# Fitting a minibinder to a VapC family toxin

A histidine on a loop is the landmark of this site on the target, a type II toxin-antitoxin system VapC family toxin from Actinomycetes. All structures and binding effects here are computed predictions, not experimental findings.

Target: MVSFNGPVVYDAGALLAAERGDDRMRALHRRFLLHGISPDVPSPVLTQAWRDGSRQVGLTRLLKGCAVLPTDEEVAKHAGVLLRMSRTCDAVDAIVVATAMKYAATVVTSDPKDLQQISDAAAFHLGLVEV

Starting binder: MKSEDEILDEMAKAIIEYRKKHGNRTPVSEIMAELGKENPEFRELMESQGFDLEKPNDETNQAFYSAVKRALEEQ

Predicted complex (target, then binder):
């Protein structure tokens, strides 16, 4: 059972799952909204998923219940430190992890291994829900 | 005498209660600073876990956030 106690961040895999109509992702998103949780989407994550909104009805519908967050200087610098510590180069994954740390949030992702690699390098216990 | 786990549980409960009243958009560092202004015993608890009330930011409090995250998941 997924915890509904705190904030949630979506990565691109979560957005794409919602777009293709994945039943687990849709049910999870609805449960967050019913518990008063508006999932956070870092703006670079949206960049990875957004192409032509008129043809992305599932994504557009999902985003109505989300908050798209800008990446400020503090999060951007923190993400850079995370890339150095993990010896990885995916800036968007690092921004997702830095955002989750800032709010002590759980991340909904389709590929937890890449995020876990970053968080493990920082000795951070990252809460992950795979979809 | 309180164990580290008991301290972390108290912190997690305070964060959950704060979020019920104020929503989920406040950084954890700011929640702890706000709670510490109103409760000196809680401030001492936060400082014992390494929380920096004078310079709250996510990068410098990384180990603290990891402990808070772990405790929140156990609630």
């Amino acid at each position: 059972m997924v915890s509904f106690n705190g904030p949630v961040v979506y990565d691109a895999g979560a957005l794409l799952a919602a777009e293709r109509g994945d039943d687990r992702m849709r049910a999870l998103h609805r449960r967050f909204l019913l518990h008063g949780i508006s999932p956070d989407v870092p703006s670079p994550v949206l960049t990875q998923a957004w192409r032509d909104g008129s043809r992305q009805v599932g994504l557009t519908r999902l985003l109505k219940g989300c908050a798209v967050l800008p990446t400020d200087e503090e999060v951007a610098k923190h993400a850079g430190v995370l890339l150095r510590m993990s010896r990885t180069c995916d800036a968007v994954d690092a921004i997702v992890v830095a955002t989750a740390m800032k709010y002590a949030a759980t991340v909904v992702t389709s590929d937890p291994k890449d995020l876990q690699q970053i968080s493990d390098a920082a000795a951070f216990h990252l809460g992950l829900v795979e979809v | 005498m309180k164990s580290e786990d008991e301290i972390l549980d108290e912190m997690a409960k305070a964060i959950i209660e704060y979020r019920k009243k104020h929503g989920n958009r406040t950084p954890v560092s700011e929640i702890m600073a706000e709670l510490g202004k109103e409760n000196p015993e809680f401030r001492e608890l936060m400082e014992s876990q390494g929380f920096d009330l004078e310079k709250p930011n996510d990068e410098t409090n990384q180990a603290f956030y990891s402990a808070v995250k772990r405790a929140l998941e156990e609630q």

The 75-residue binder lays helix 4 against that histidine, the target's His125. Binder helix 1, the following loop and the start of helix 2 meet target Pro7, Asp40 and Lys102 through Ala104. Each step modifies the best design so far, called the reference.

## Step 1: L53I

Binder Leu53 sits in a loop, with no steady target contact. The predicted outcome of L53I is a gain in binding, and it enters the reference. Ile53 makes no steady contact either. Elsewhere, binder Glu73 settles against target His125, while packing on target Met101 and Phe124 is reduced. These shifts do not clearly explain the gain.

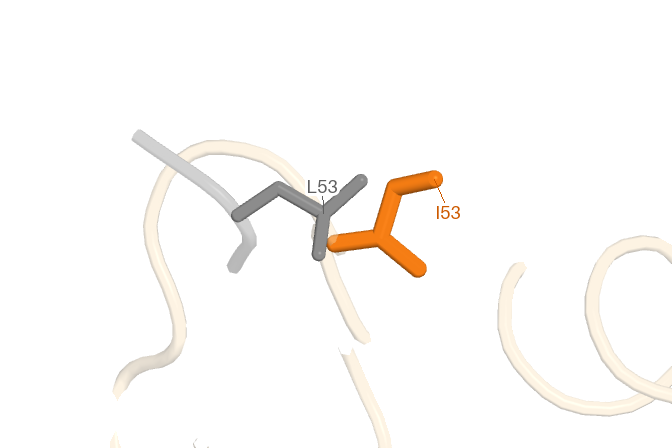
L53I, with the old side chain gray and the new orange; target residues, blue in close-ups, are too distant to appear. Throughout, dashed lines are the polar contacts of just the one model drawn; the text counts only contacts that most of the models share.

## Step 2: R19A and K69R

Binder Arg19, in helix 1, touches target Pro7 and hydrogen-bonds to the Tyr103 backbone. Binder Lys69, in helix 4, lies against target Ala104 and His125, bonding to Thr106 and the Ala104 backbone. With both substitutions, the binder is predicted to bind far worse, so the reference stays. No reliable pose emerges. Lost hydrogen bonds may be responsible, but neither substitution is isolated.

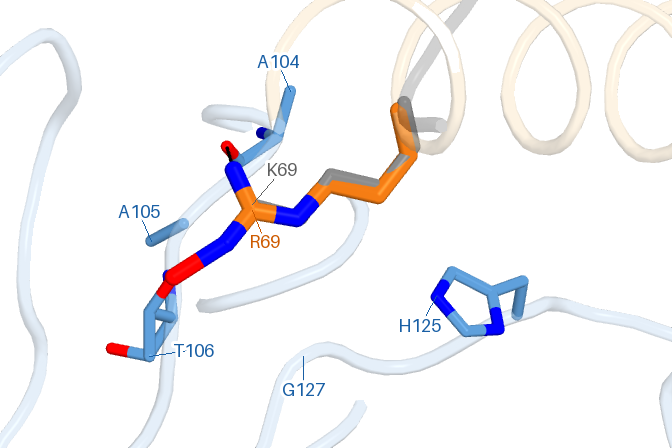
K69R beside target Ala104, Thr106 and His125.

## Step 3: I16N and S66W

Binder Ile16, in helix 1, touches target Asn5. Binder Ser66, in helix 4, hydrogen-bonds to the backbone of target Ala123 and His125. The modelled effect is strongly detrimental, and the pair is dropped. The binder cannot be placed confidently. Tryptophan may be too bulky so near the target backbone, or asparagine too polar to replace isoleucine.

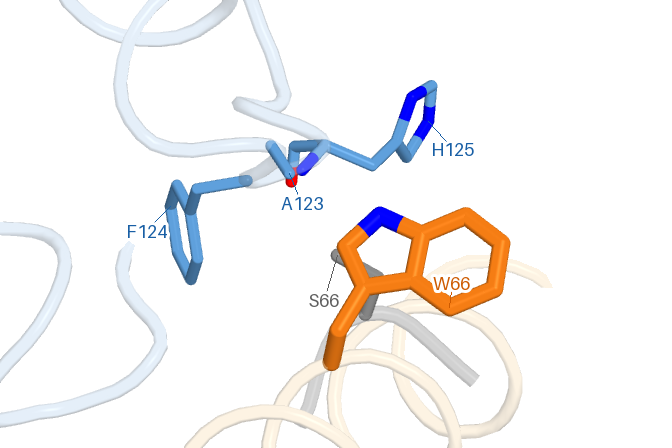
S66W beside target Ala123, Phe124 and His125.

## Step 4: I16T and E73A

Binder Ile16 rests on target Asn5, while Glu73, in binder helix 4, packs against and hydrogen-bonds to target His125. With these substitutions, predicted binding weakens sharply, and neither is kept. The pose becomes uncertain. Alanine cannot supply glutamate's hydrogen bond, and threonine adds polarity at position 16; either could matter.

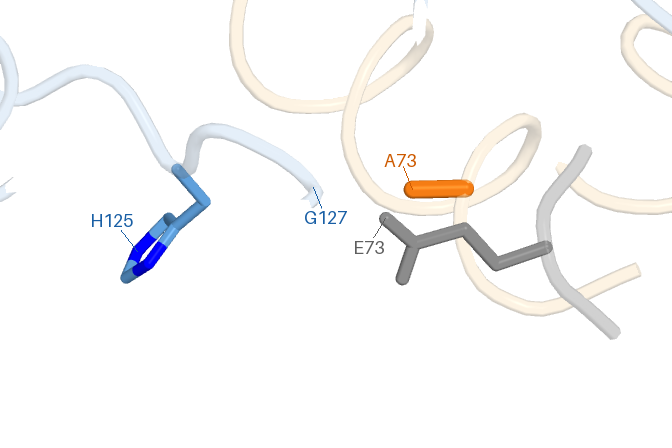
E73A beside target His125 and Gly127.

## Step 5: E59R, S66A and K69R

In binder helix 4, Glu59 has no steady contact, whereas Ser66 and Lys69 hydrogen-bond to the target backbone. The computed verdict is a severely impaired binder, leaving the reference unchanged. There is no dependable pose. Losing the serine hydroxyl is one possible cause, and K69R, shared with step 2, is another.

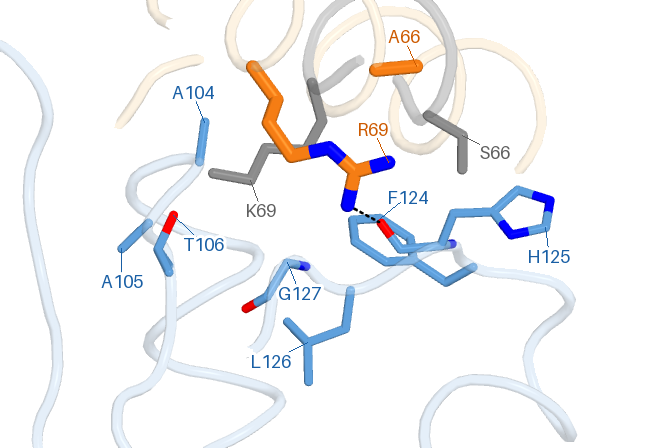
K69R and S66A near target Ala104, Thr106, Phe124 and His125.

## Step 6: E59S, R70D and E73T

Binder Arg70 and Glu73 both lean on target His125, while binder Glu59 lacks a steady partner. The predicted outcome is a loss of binding, and the set is discarded. Asp70 touches and hydrogen-bonds to His125, but Thr73 only grazes target Met1 and Ser3, and binder Lys69 leaves the histidine. The new bond apparently fails to repay these losses.

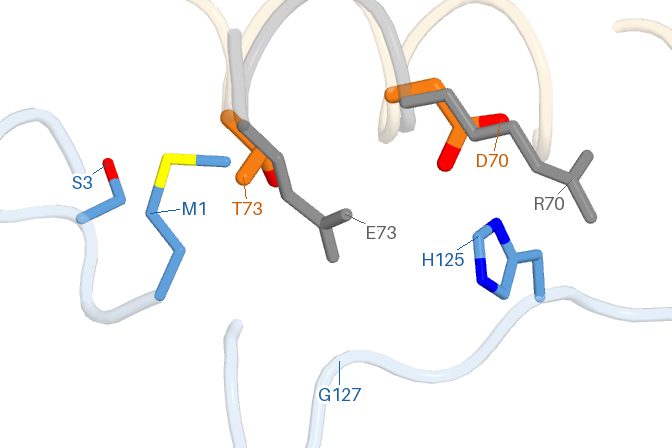
E73T and R70D with target Met1, Ser3 and His125.

## Step 7: N24Y

Binder Asn24, in the loop after helix 1, touches target Pro7. With N24Y in place, the binder is expected to bind about the same, so the reference stands. The tyrosine spreads across target Gly6, Pro7 and Ile37, a reminder that broader contact need not improve predicted binding.

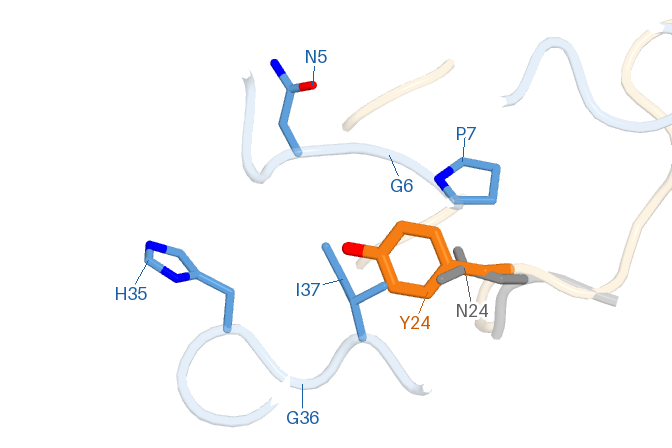
N24Y beside target Gly6, Pro7 and Ile37.

## Step 8: N24Y, Q62N and K69Q

Binder Asn24 touches target Pro7, and Gln62, in binder helix 4, skims target Met101 and Ala122 through Phe124. Binder Lys69 bonds to target Ala104 and Thr106. With these substitutions, predicted binding improves, and all three enter the reference.

Tyr24 repeats its broader packing, and Asn62 hydrogen-bonds to the target Ala122 backbone. Gln69 loses lysine's bonds but still lies against target Ala104 and His125. Binder Arg19 gains contact with target Gly6 and a bond to the Ala104 backbone. Since N24Y alone is neutral, the benefit probably involves Q62N, K69Q or the combination.

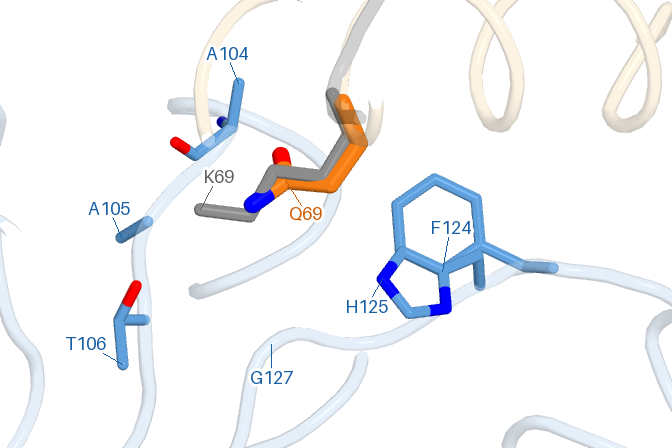
K69Q beside target Ala104, Thr106 and His125.

## Step 9: Y65I

Binder Tyr65, in helix 4, rests against target Phe124. The computed effect of Y65I is strongly detrimental, so tyrosine stays. Ile65 still touches Phe124, but binder Arg19 loses its Gly6 and Ala104 contacts, and binder Ser66 its bond to target Ala123. Replacing the ring with a smaller, branched side chain may shift how this particular design sits.

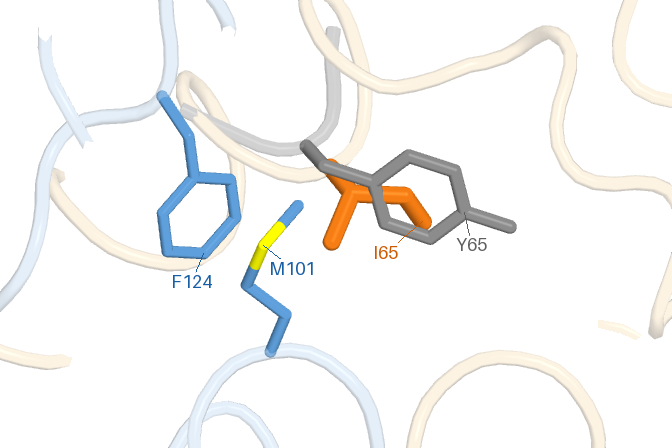
Y65I beside target Met101 and Phe124.

## Step 10: E59F

Binder Glu59 has no persistent target contact. The predicted verdict on E59F is an impaired binder, which is set aside. Phe59 reaches target His78 and Val81, while binder Asp58 meets target Lys102 and approaches the like-charged Glu74. Binder Arg19 again loses Gly6 and Ala104. The new packing may tilt the binder into a less favorable position.

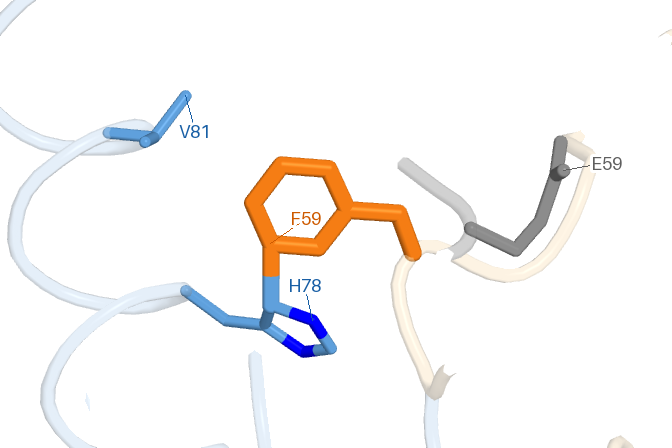
E59F near target His78 and Val81, with the old binder laid onto the new pose.

## Step 11: R25Y, S66M and R70Y

Binder loop residue Arg25 forms a salt bridge with target Asp40, while binder Ser66 and Arg70 engage target His125. The modelled outcome is a large loss of binding, and nothing is carried forward. No trustworthy pose results. Removing the bridging charge and the serine hydroxyl could each contribute.

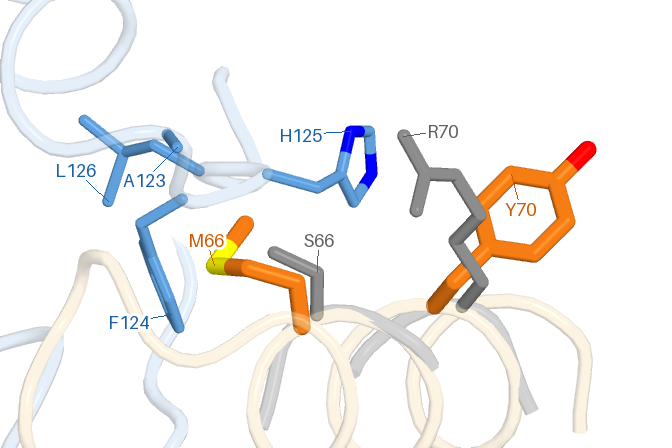
R70Y and S66M near target Phe124 and His125, with the variant laid onto the earlier design's pose.

## Step 12: V28I, A63L and Y65I

Binder Val28, in helix 2, shares a backbone hydrogen bond with target Lys102 and touches Tyr103 and Ala104. In binder helix 4, Ala63 brushes target Ala123 and Tyr65 meets target Phe124. With these substitutions, the binder is predicted to bind about equally well, and the reference remains.

Each new residue keeps its predecessor's contacts. Because Y65I alone is so costly, the larger side chains at 28 or 63 may compensate, though the contacts do not show how.

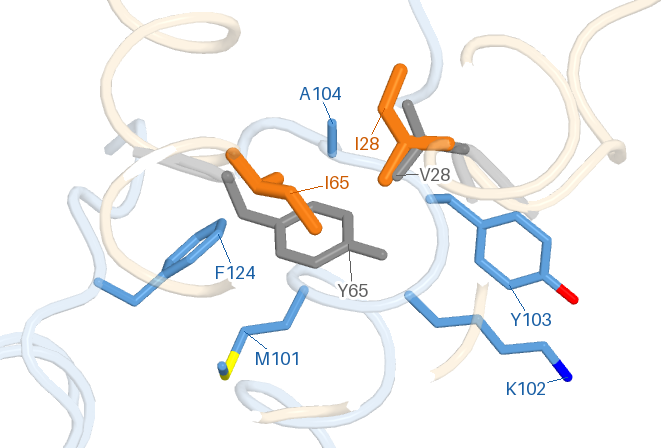
V28I and Y65I with target Lys102, Tyr103, Ala104 and Phe124.

## Step 13: R25E and N62K

Binder Arg25 pairs with target Asp40, and binder Asn62 bonds to the target Ala122 backbone. With both replaced, predicted binding weakens greatly, and the variant is dropped. Its placement is unresolved. Glutamate could repel Asp40, and lysine may be too long for asparagine's bond, but their effects cannot be separated.

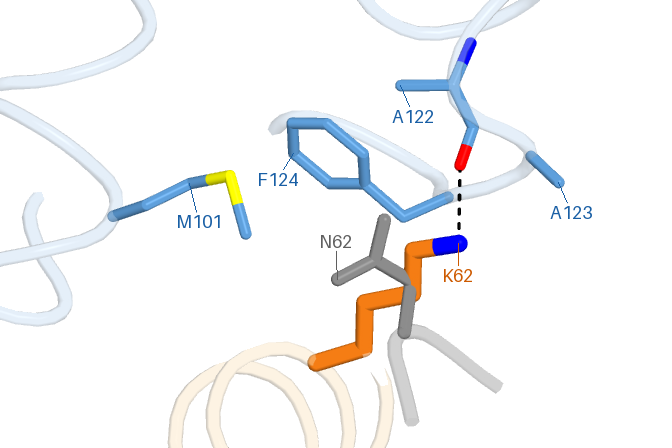
N62K beside target Met101, Ala122 and Phe124.

## Step 14: I16V and T26I

Binder Ile16 touches target Asn5, and binder loop residue Thr26 scarcely reaches target Tyr103. The computed verdict is an improved binder, which becomes the reference. Val16 and Ile26 keep those contacts. Binder Tyr24 now reaches Asn5, and binder Arg25 packs against target Asp40 and bonds to the Ser38 backbone, although binder Arg19 releases Gly6. Either substitution might help seat the loop.

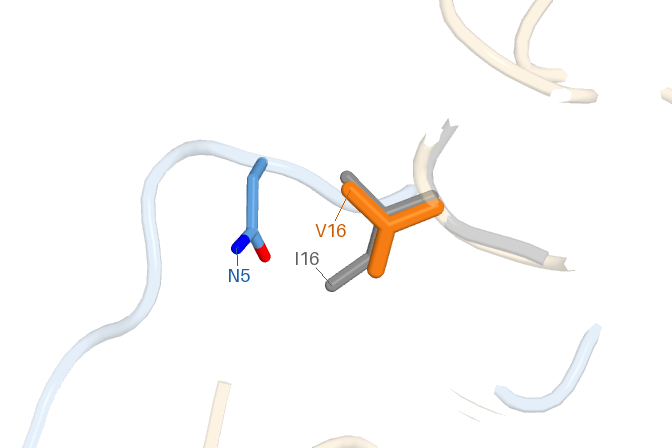
I16V beside target Asn5.

## Step 15: Q75D

Gln75, the binder's last residue, lightly brushes target Asn5. The predicted effect of Q75D is strongly detrimental, so glutamine stays. Asp75 has no steady target contact. Added negative charge might matter, but so small a contact change does not explain the loss.

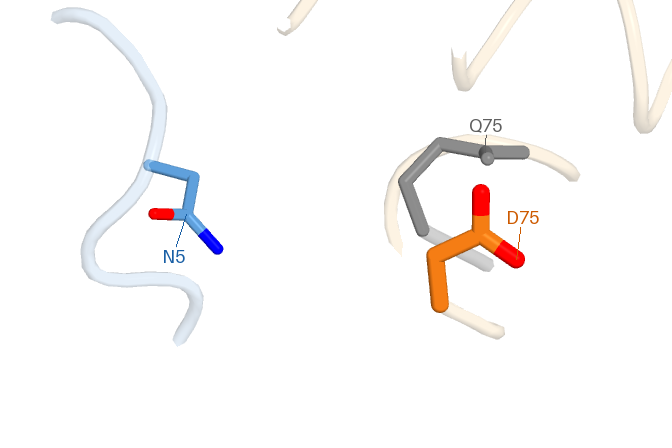
Q75D near target Asn5.

## Step 16: Q69T

Binder Gln69 lies against target Ala104, Phe124 and His125. The modelled outcome of Q69T is no real change in binding, and the reference holds. Thr69 retains only Phe124, suggesting that glutamine's longer reach is dispensable.

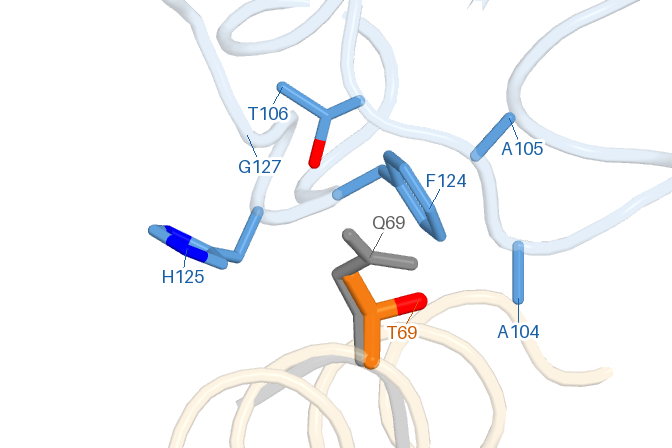
Q69T beside target Ala104, Phe124 and His125.

## The final design and what the target favors

The best design comes from step 14 and carries I16V, N24Y, T26I, L53I, Q62N and K69Q. It is predicted to bind far better than the start, with a confidently modelled interface.

Final binder: MKSEDEILDEMAKAIVEYRKKHGYRIPVSEIMAELGKENPEFRELMESQGFDIEKPNDETNNAFYSAVQRALEEQ

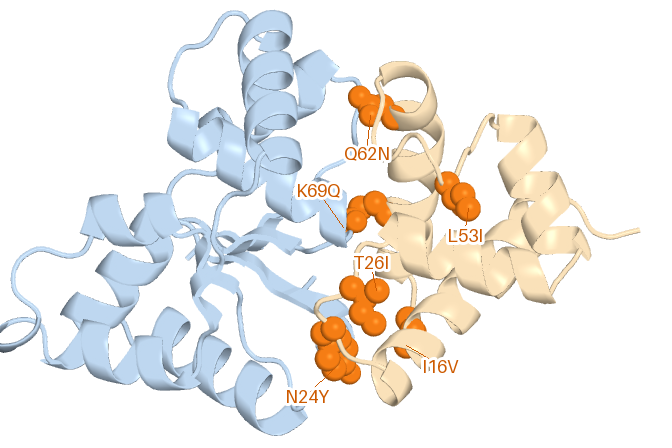
The final complex, with the target pale blue, the binder pale orange and side chains that differ from the start as orange spheres.

The predictions favor a binder that hydrogen-bonds to the target's backbone and surrounds its His125. On binder helix 4, that means short polar side chains, Asn62 and Ser66, for the backbone, with Arg70 and Glu73 against the histidine. Binder Tyr65 suits target Phe124, with isoleucine tolerated only alongside other changes, and position 69 accepts uncharged glutamine or threonine.

Across the site, the favored binder keeps Arg19 for the backbone of target Tyr103 and Ala104, positive Arg25 for target Asp40, and nonpolar Pro27 and Val28 against target Tyr103. Binder Val16 and Tyr24 cover the target's N-terminal stretch.

Single substitutions argue against binder Phe59, Asp75 and an unaccompanied Ile65. Combined substitutions argue, less certainly, against a polar residue at 16, arginine at 69, and replacing Arg19, Arg25, Ser66 or Glu73.